# Varying a nanobody against an Amycolatopsis tail assembly chaperone

The nanobody covered a largely helical surface of the Amycolatopsis tail assembly chaperone, where leucine, valine, isoleucine and methionine formed a hydrophobic patch bordered by glutamates. All structures and binding outcomes described here were computed, not measured.

Target sequence: MTNTYSLDSLKADLDKEFAPLKLEVAGEELVLRNLMRVGEKDREAVLGALKAVEALNIDEENTSPEDISVLARHIETILVIVTANGKGQKLADAVNGDVALSMRIVELWVEATQPGEAENSPA

Starting nanobody: QVKLQQSGGGLVQPGGSLRLSCAASESDLVFSRMGWYRQAPGNQRELVATIMRAGTTKYADSVKGRFTISRDNAKNTVYLQMNNLEPGDTAVYYCNLASSPDLLNSDGYWGQGTQVTVSS

Folding the sequences together gives this model.
């Protein structure tokens, strides 16, 4: 007698612990993964893109068309990397350069994948 | 260094309303979260509500339908409208601002706290 686990049951347990954002796109559910479910190099790239967006210091007074283009590129990189099952390009195509939409998707992704640590802080 | 200045709070009877404000000293970044947490004596600090720069909101189940979070990005200020207050809402309320990388670890800058007391 041995303890037997299925890979699918282990993945389901991890999806509860490290929740993704699920987003319906053209009748298909896309899964934007929690960073703990993404490989180290991809995770570093996502964090680097977030830092690069922050460094643009974009606000209503200091926004240029070039800065918007750079912002859009970093956001698309984040979305493509975190989308599971090779579906990143489908999401990018559906967004189709709509910066406001892509920013809203990142906001939703952050909120859905945010660790519960602040809510349950042992402090 | 960002500073968060809270205002509002106080003593109110059950069923009453209060409005909390929190002003940040610096401009928000593209992806920033502002919000409110609360801590009653003997309890852990808990999420009340958050709002992202573009308007995405999240509420604790215990406050849905009674509390409304809003944000004025031009003033770097977040508000919490608290209606139909109950004794269980009595706590110190803390404002929070998080931006990358703090967005992904729920850390960041914290306000000084303000007491809300709902007394029957």
């Amino acid at each position: 007698m041995t303890n037997t686990y299925s890979l699918d049951s282990l993945k389901a347990d991890l999806d509860k612990e490290f929740a993704p954002l699920k987003l319906e796109v053209a009748g298909e559910e896309l899964v934007l993964r929690n960073l703990m479910r993404v490989g180290e190099k991809d995770r570093e790239a996502v964090l680097g893109a977030l830092k690069a967006v922050e460094a643009l210091n974009i606000d209503e007074e200091n926004t240029s068309p070039e800065d918007i283009s750079v912002l859009a590129r970093h956001i698309e990189t984040i979305l493509v990397i975190v989308t599971a099952n090779g579906k990143g390009q489908k999401l990018a195509d559906a967004v189709n350069g709509d910066v406001a939409l892509s920013m809203r998707i990142v906001e939703l992704w952050v909120e859905a994948t945010q660790p519960g640590e602040a809510e349950n802080s042992p402090a | 260094q960002v500073k968060l200045q809270q205002s509002g709070g106080g003593l109110v009877q059950p069923g009453g309303s209060l409005r909390l404000s929190c002003a940040a000293s610096e401009s928000d970044l593209v992806f920033s979260r502002m919000g409110w947490y609360r801590q009653a004596p003997g309890n852990q600090r808990e999420l009340v509500a958050t709002i992202m720069r573009a308007g995405t909101t999240k509420y604790a189940d215990s406050v849905k339908g009674r509390f409304t979070i809003s944000r004025d990005n031009a003033k770097n200020t977040v508000y919490l409208q608290m209606n139909n207050l109950e004794p269980g809402d009595t706590a110190v309320y803390y404002c929070n601002l998080a931006s990358s990388p703090d967005l992904l670890n729920s850390d960041g800058y914290w306000g000084q706290g303000t007491q809300v007391t709902v007394s029957s």

In the starting design, F31 of CDR1 lay against target L50, V53, I75, M103, V106 and E107. Binder R33 formed a salt bridge with target E111 and a hydrogen bond with target Q114. CDR2 hydrogen-bonded to target R104 and E107, while CDR3 covered target L35, L50 and V110. Each variant added nanobody mutations to the current lead, the best design up to that point, and was compared with it.

Variant 1. F31M with S100H was predicted to weaken binding, so the starting design remained the lead. Methionine replaced the flat ring on the hydrophobic patch with a flexible chain, and histidine added bulk where S100 had touched target L50. Either could have hurt, but no reliable pose emerged to show new contacts.

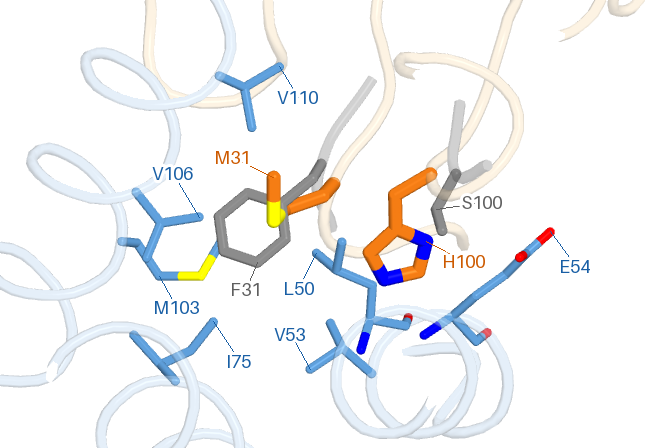
F31M and S100H near target L50, V53 and M103, with old side chains gray, new ones orange and target residues blue. Only one of the repeated predictions is pictured each time, with dashes for its possible hydrogen bonds; the text goes by what most predictions agree on, which may be fewer bonds.

Variant 2. V30L with N105G was inferior by the score and was dropped. V30 had rested on target V53 and I58, whereas N105 had no lasting contact. The new pose was uncertain; leucine may have fitted poorly, or glycine may have loosened CDR3.

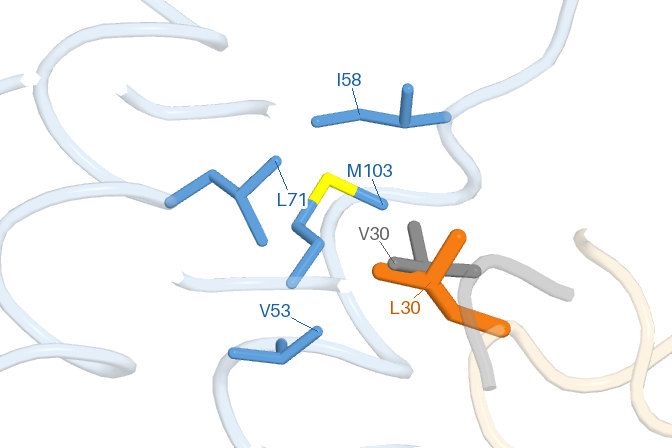
V30L beside target V53, I58, L71 and M103.

Variant 3. F31P with R33Y gave a large predicted loss and no dependable pose. Proline removed the aromatic ring and restricts the backbone, while neutral tyrosine could not form a salt bridge with target E111. The pair, which probably damaged packing and charge pairing together, was discarded.

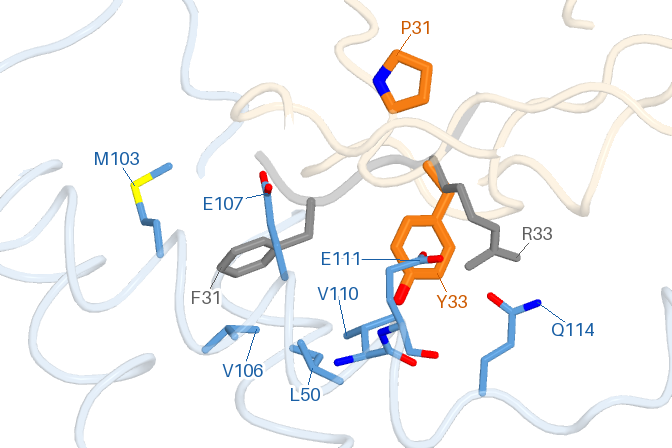
F31P and R33Y, overlaid on the earlier pose, near target M103, E111 and Q114.

Variant 4. F31H with S100L was predicted to weaken binding and was not kept. The complex could not be modelled with confidence. Histidine is aromatic but more polar than phenylalanine, so it may have suited the patch less well; leucine might also have crowded target L50.

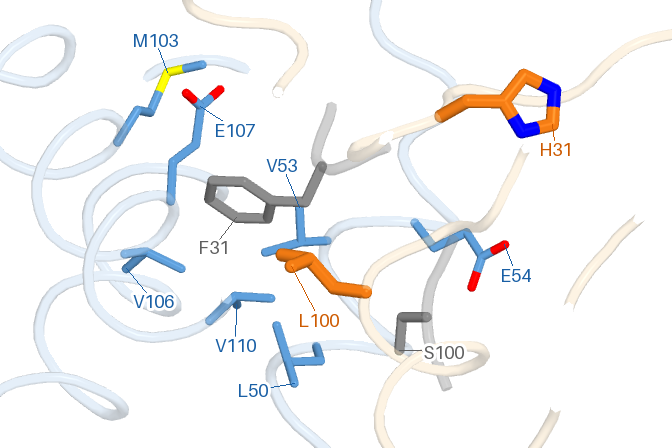
F31H and S100L, overlaid on the earlier pose, near target L50, V106 and V110.

Variant 5. L104T with S106A left predicted binding about the same, and the lead stood. Position 104 lost its packing against target L35, L50 and V110, and position 106 its contacts with target P115 and A118. However, the nanobody shifted, and the backbone of its V30 and F31 gained hydrogen bonds to target E54, which may have compensated.

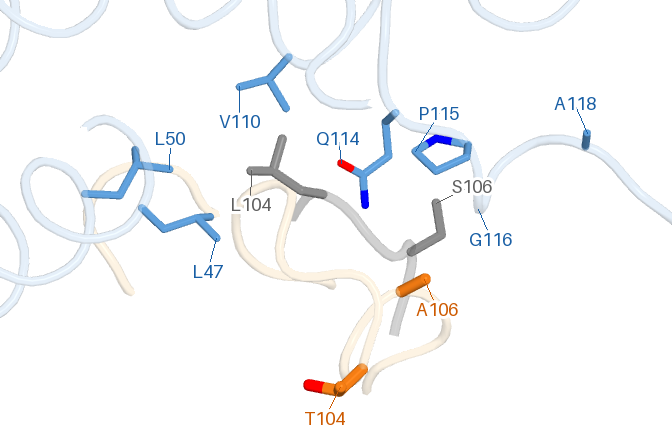
L104T and S106A near target L50, V110, P115 and A118.

Variant 6. R53Y with A54L scored roughly level with the lead and was not adopted. In a shifted pose, Y53 made a backbone hydrogen bond to target E107, which arginine had only grazed. L54 kept alanine's backbone bonds and added packing on target M103 and E107. Binder M52 lost contact with target E111, perhaps offsetting these additions.

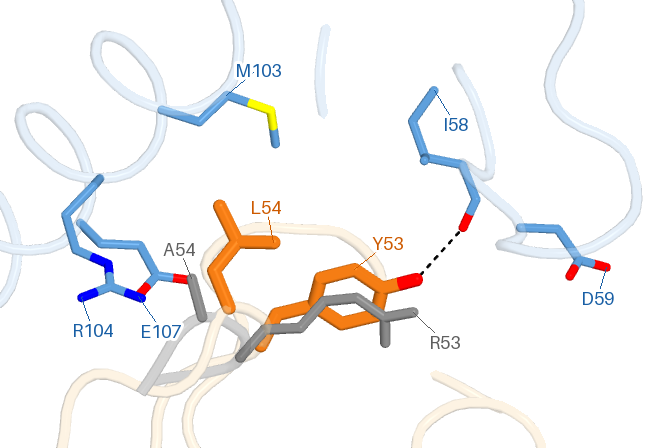
R53Y and A54L near target M103, R104 and E107.

Variant 7. V30I with A54G was predicted to strengthen binding and became the current lead. As the pose shifted, I30 kept valine's contact with target I58 and traded target V53 for packing and a backbone hydrogen bond on target E54. G54 retained the backbone bond to target E107 but not to target R104. A larger side chain in CDR1 and a smaller residue in CDR2 may together have improved the seating.

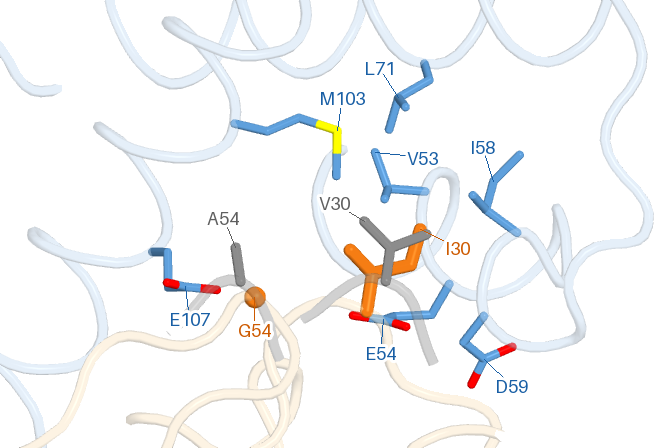
V30I and A54G near target V53, E54, I58 and E107.

Variant 8. F31W with R33Y was far inferior by the score, and the lead held. No trustworthy pose was found. Tryptophan may have been too large for the space between target L50, I75 and V106, and tyrosine again removed the charge facing target E111.

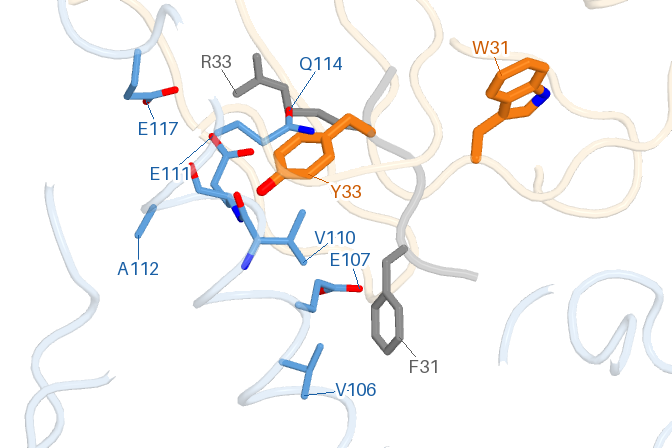
F31W and R33Y, overlaid on the earlier pose, near target V106, E111 and Q114.

Variant 9. R33Y with R53F produced a large predicted loss and was rejected. Its pose was unresolved even with F31 intact. Because R53 had only brushed the target and had accepted tyrosine in variant 6, the missing bonds from R33 to target E111 and Q114 seemed the likelier cause.

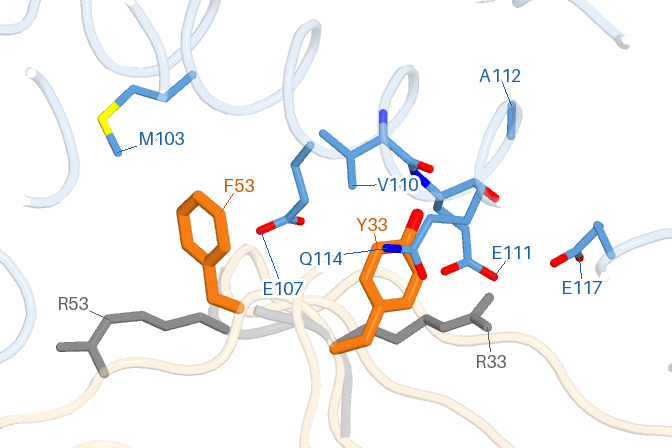
R33Y and R53F, overlaid on the earlier pose, near target E107, E111 and Q114.

Variant 10. I30V with F31Y was predicted to weaken binding sharply and was set aside. The nanobody had no convincing placement. Valine merely restored the starting residue, so suspicion fell on tyrosine, whose hydroxyl could be costly to bury among target L50, I75 and V106.

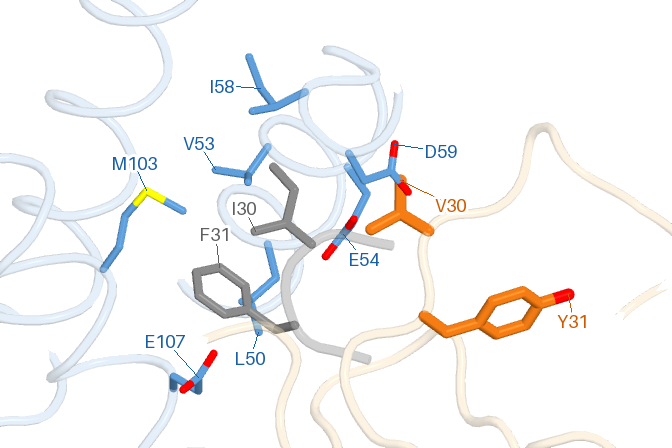
I30V and F31Y, overlaid on the earlier pose, near target L50, E54 and I58.

Variant 11. R53Y with S100A made little predicted difference and did not replace the lead. Y53, like arginine, only skimmed the target. A100 exchanged serine's hydrogen bond to target E54 for packing against target L50 and V110, apparently an even trade.

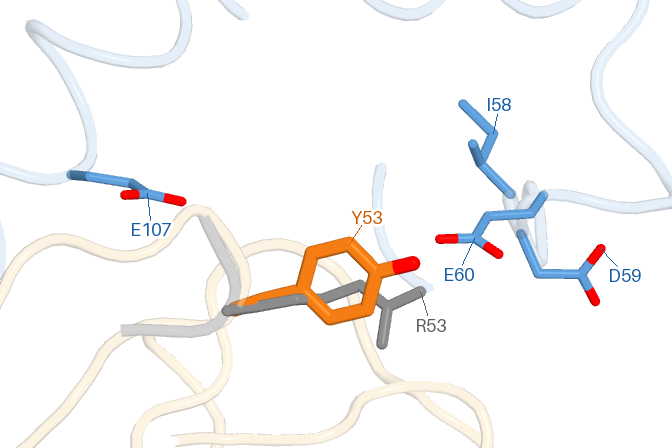
R53Y beside target I58, D59, E60 and E107.

Variant 12. R33L with M52I brought a large predicted loss and was dropped. Leucine could not reproduce arginine's bonds to target E111 and Q114, and branched isoleucine may not have followed methionine across target E107, V110 and E111. Without a reliable pose, both explanations stayed tentative.

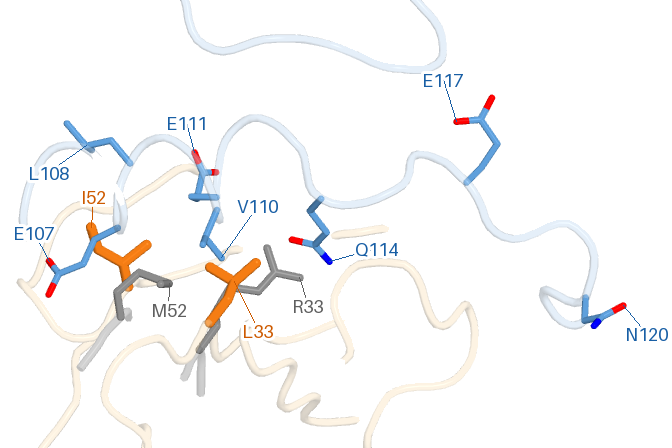
R33L and M52I near target E107, V110, E111 and Q114.

Variant 13. G54S with G55V was inferior by the score and was not retained. G54 had hydrogen-bonded through its backbone to target E107, which G55 lightly touched; the new contacts were uncertain. Since position 54 had accommodated alanine and leucine, valine at 55 may have been the difficulty, perhaps straining the turn.

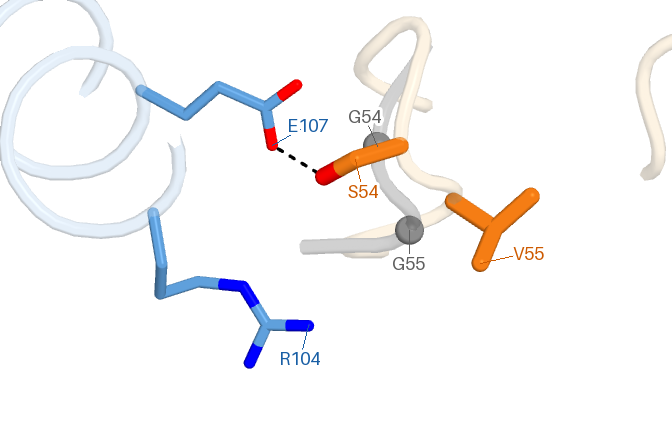
G54S and G55V beside target R104 and E107.

Variant 14. F31Y with L103Y was far inferior by the score, leaving the lead unchanged. L103 had nestled against target L35, L50, W109 and V110, so both mutations put hydroxyls at mostly nonpolar contacts. That plausibly hurt, although no pose was firm enough to show it.

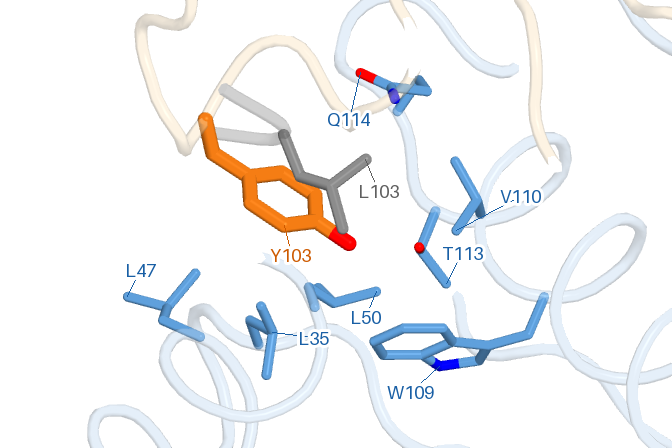
L103Y near target L35, L50, W109 and V110.

Variant 15. A98R with S99N gave a predicted gain, and both were carried forward. Alanine had scarcely reached target Q114; arginine hydrogen-bonded to it and formed a salt bridge with target E117, which also gained a hydrogen bond from framework Y37. Position 99 had no stable contact before or after, suggesting that the new charge mattered more, though it was not tested alone.

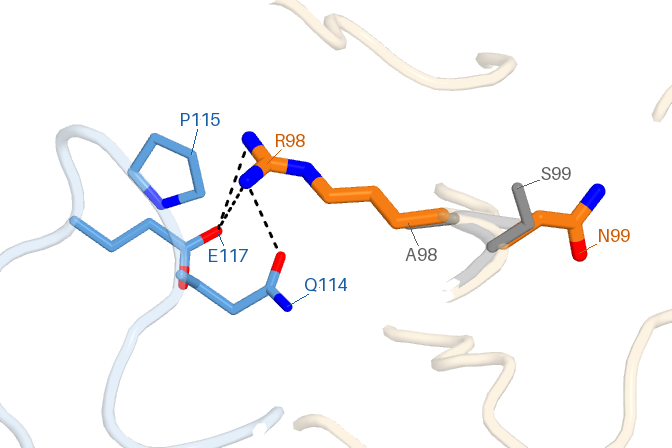
A98R and S99N near target Q114, P115 and E117.

Variant 16. G54K with P101F was predicted to weaken binding greatly and was discarded. The pose was undetermined. Lysine may have been repelled by target R104, to which the G54 backbone bonded in this lead, and phenylalanine may have been too bulky where proline met target L50.

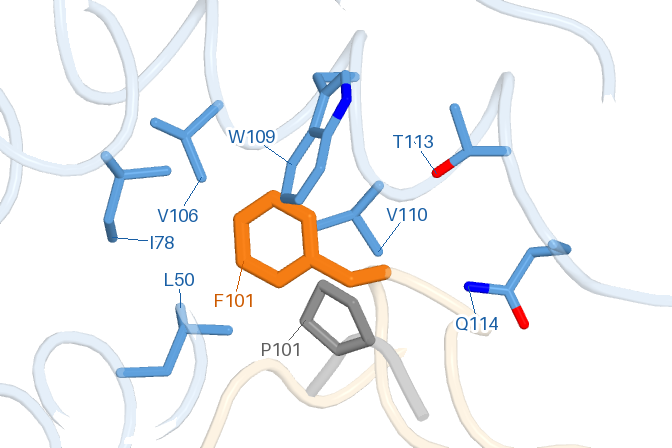
P101F, overlaid on the earlier pose, near target L50, W109 and V110.

Variant 17. F31K with R33L caused a large predicted loss, gave no credible pose and was rejected. It put a charge where F31 had met the hydrophobic patch and a hydrocarbon where R33 had paired with target E111 and E117, probably mismatching both surfaces.

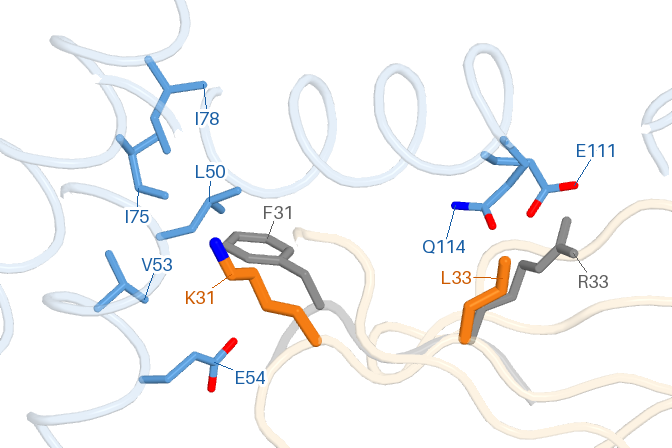
F31K and R33L, overlaid on the earlier pose, near target L50, I75 and E111.

Variant 18. S100A with P101S was superior by the score and became the current lead. A100 gave up serine's hydroxyl but packed against target L50 and V110 and bonded to target E54 through its backbone. S101 kept proline's contact with target L50, reached target K51, and hydrogen-bonded to target E54 through backbone and side chain. Binder I30 and F31 lost their backbone bonds to that glutamate but gained contact with target V53. S100A had brought no gain in variant 11, so replacing proline, which lacks a backbone NH, may have made the difference.

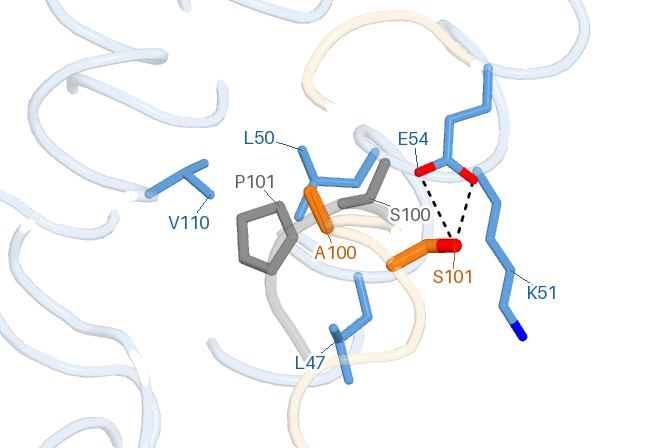
S100A and P101S, with the old binder overlaid on the new pose, near target L50, K51 and E54.

The best design overall was variant 18, which carried V30I, A54G, A98R, S99N, S100A and P101S. It was far superior to the start by the score, and its interface was confidently predicted.

Final nanobody: QVKLQQSGGGLVQPGGSLRLSCAASESDLIFSRMGWYRQAPGNQRELVATIMRGGTTKYADSVKGRFTISRDNAKNTVYLQMNNLEPGDTAVYYCNLRNASDLLNSDGYWGQGTQVTVSS

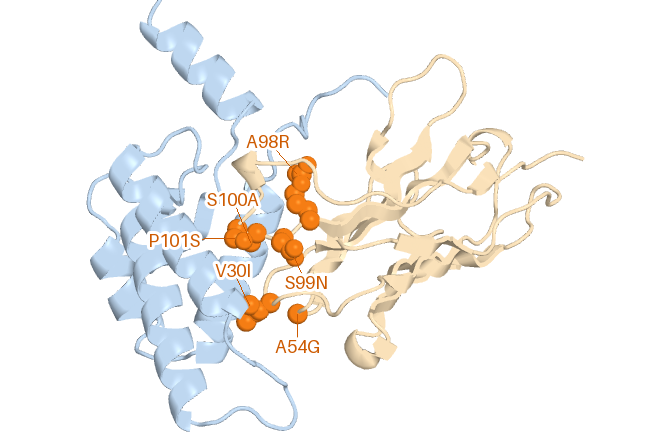
The whole final complex, with the target pale blue, the binder pale orange and side chains differing from the start as orange spheres.

For this target, the predictions favored a hydrophobic center with polar partners for the surrounding glutamates. Binder F31 occupied the patch around target V53, I75, M103 and V106, with I30 alongside. Binder R33 paired with target E111 and E117, supported by binder K58 and Y37 respectively, while binder R98 bonded to target Q114. Small residues at binder 100 and 101 offered hydrogen bonds to target E54, as binder G54 and T56 did to target E107. Binder positions 53, 104 and 106 appeared more tolerant.

The predictions disfavored every variant that replaced binder F31, even with another aromatic residue, and every one that removed the charge of R33. Pairs placing bulky residues at binder 55, 100 or 101 also lost ground. Because mutations always came in pairs, these preferences remained inferences, but together they favored keeping phenylalanine on the patch, positive charge at the acidic edge and compact residues where the loop backbones approached the target.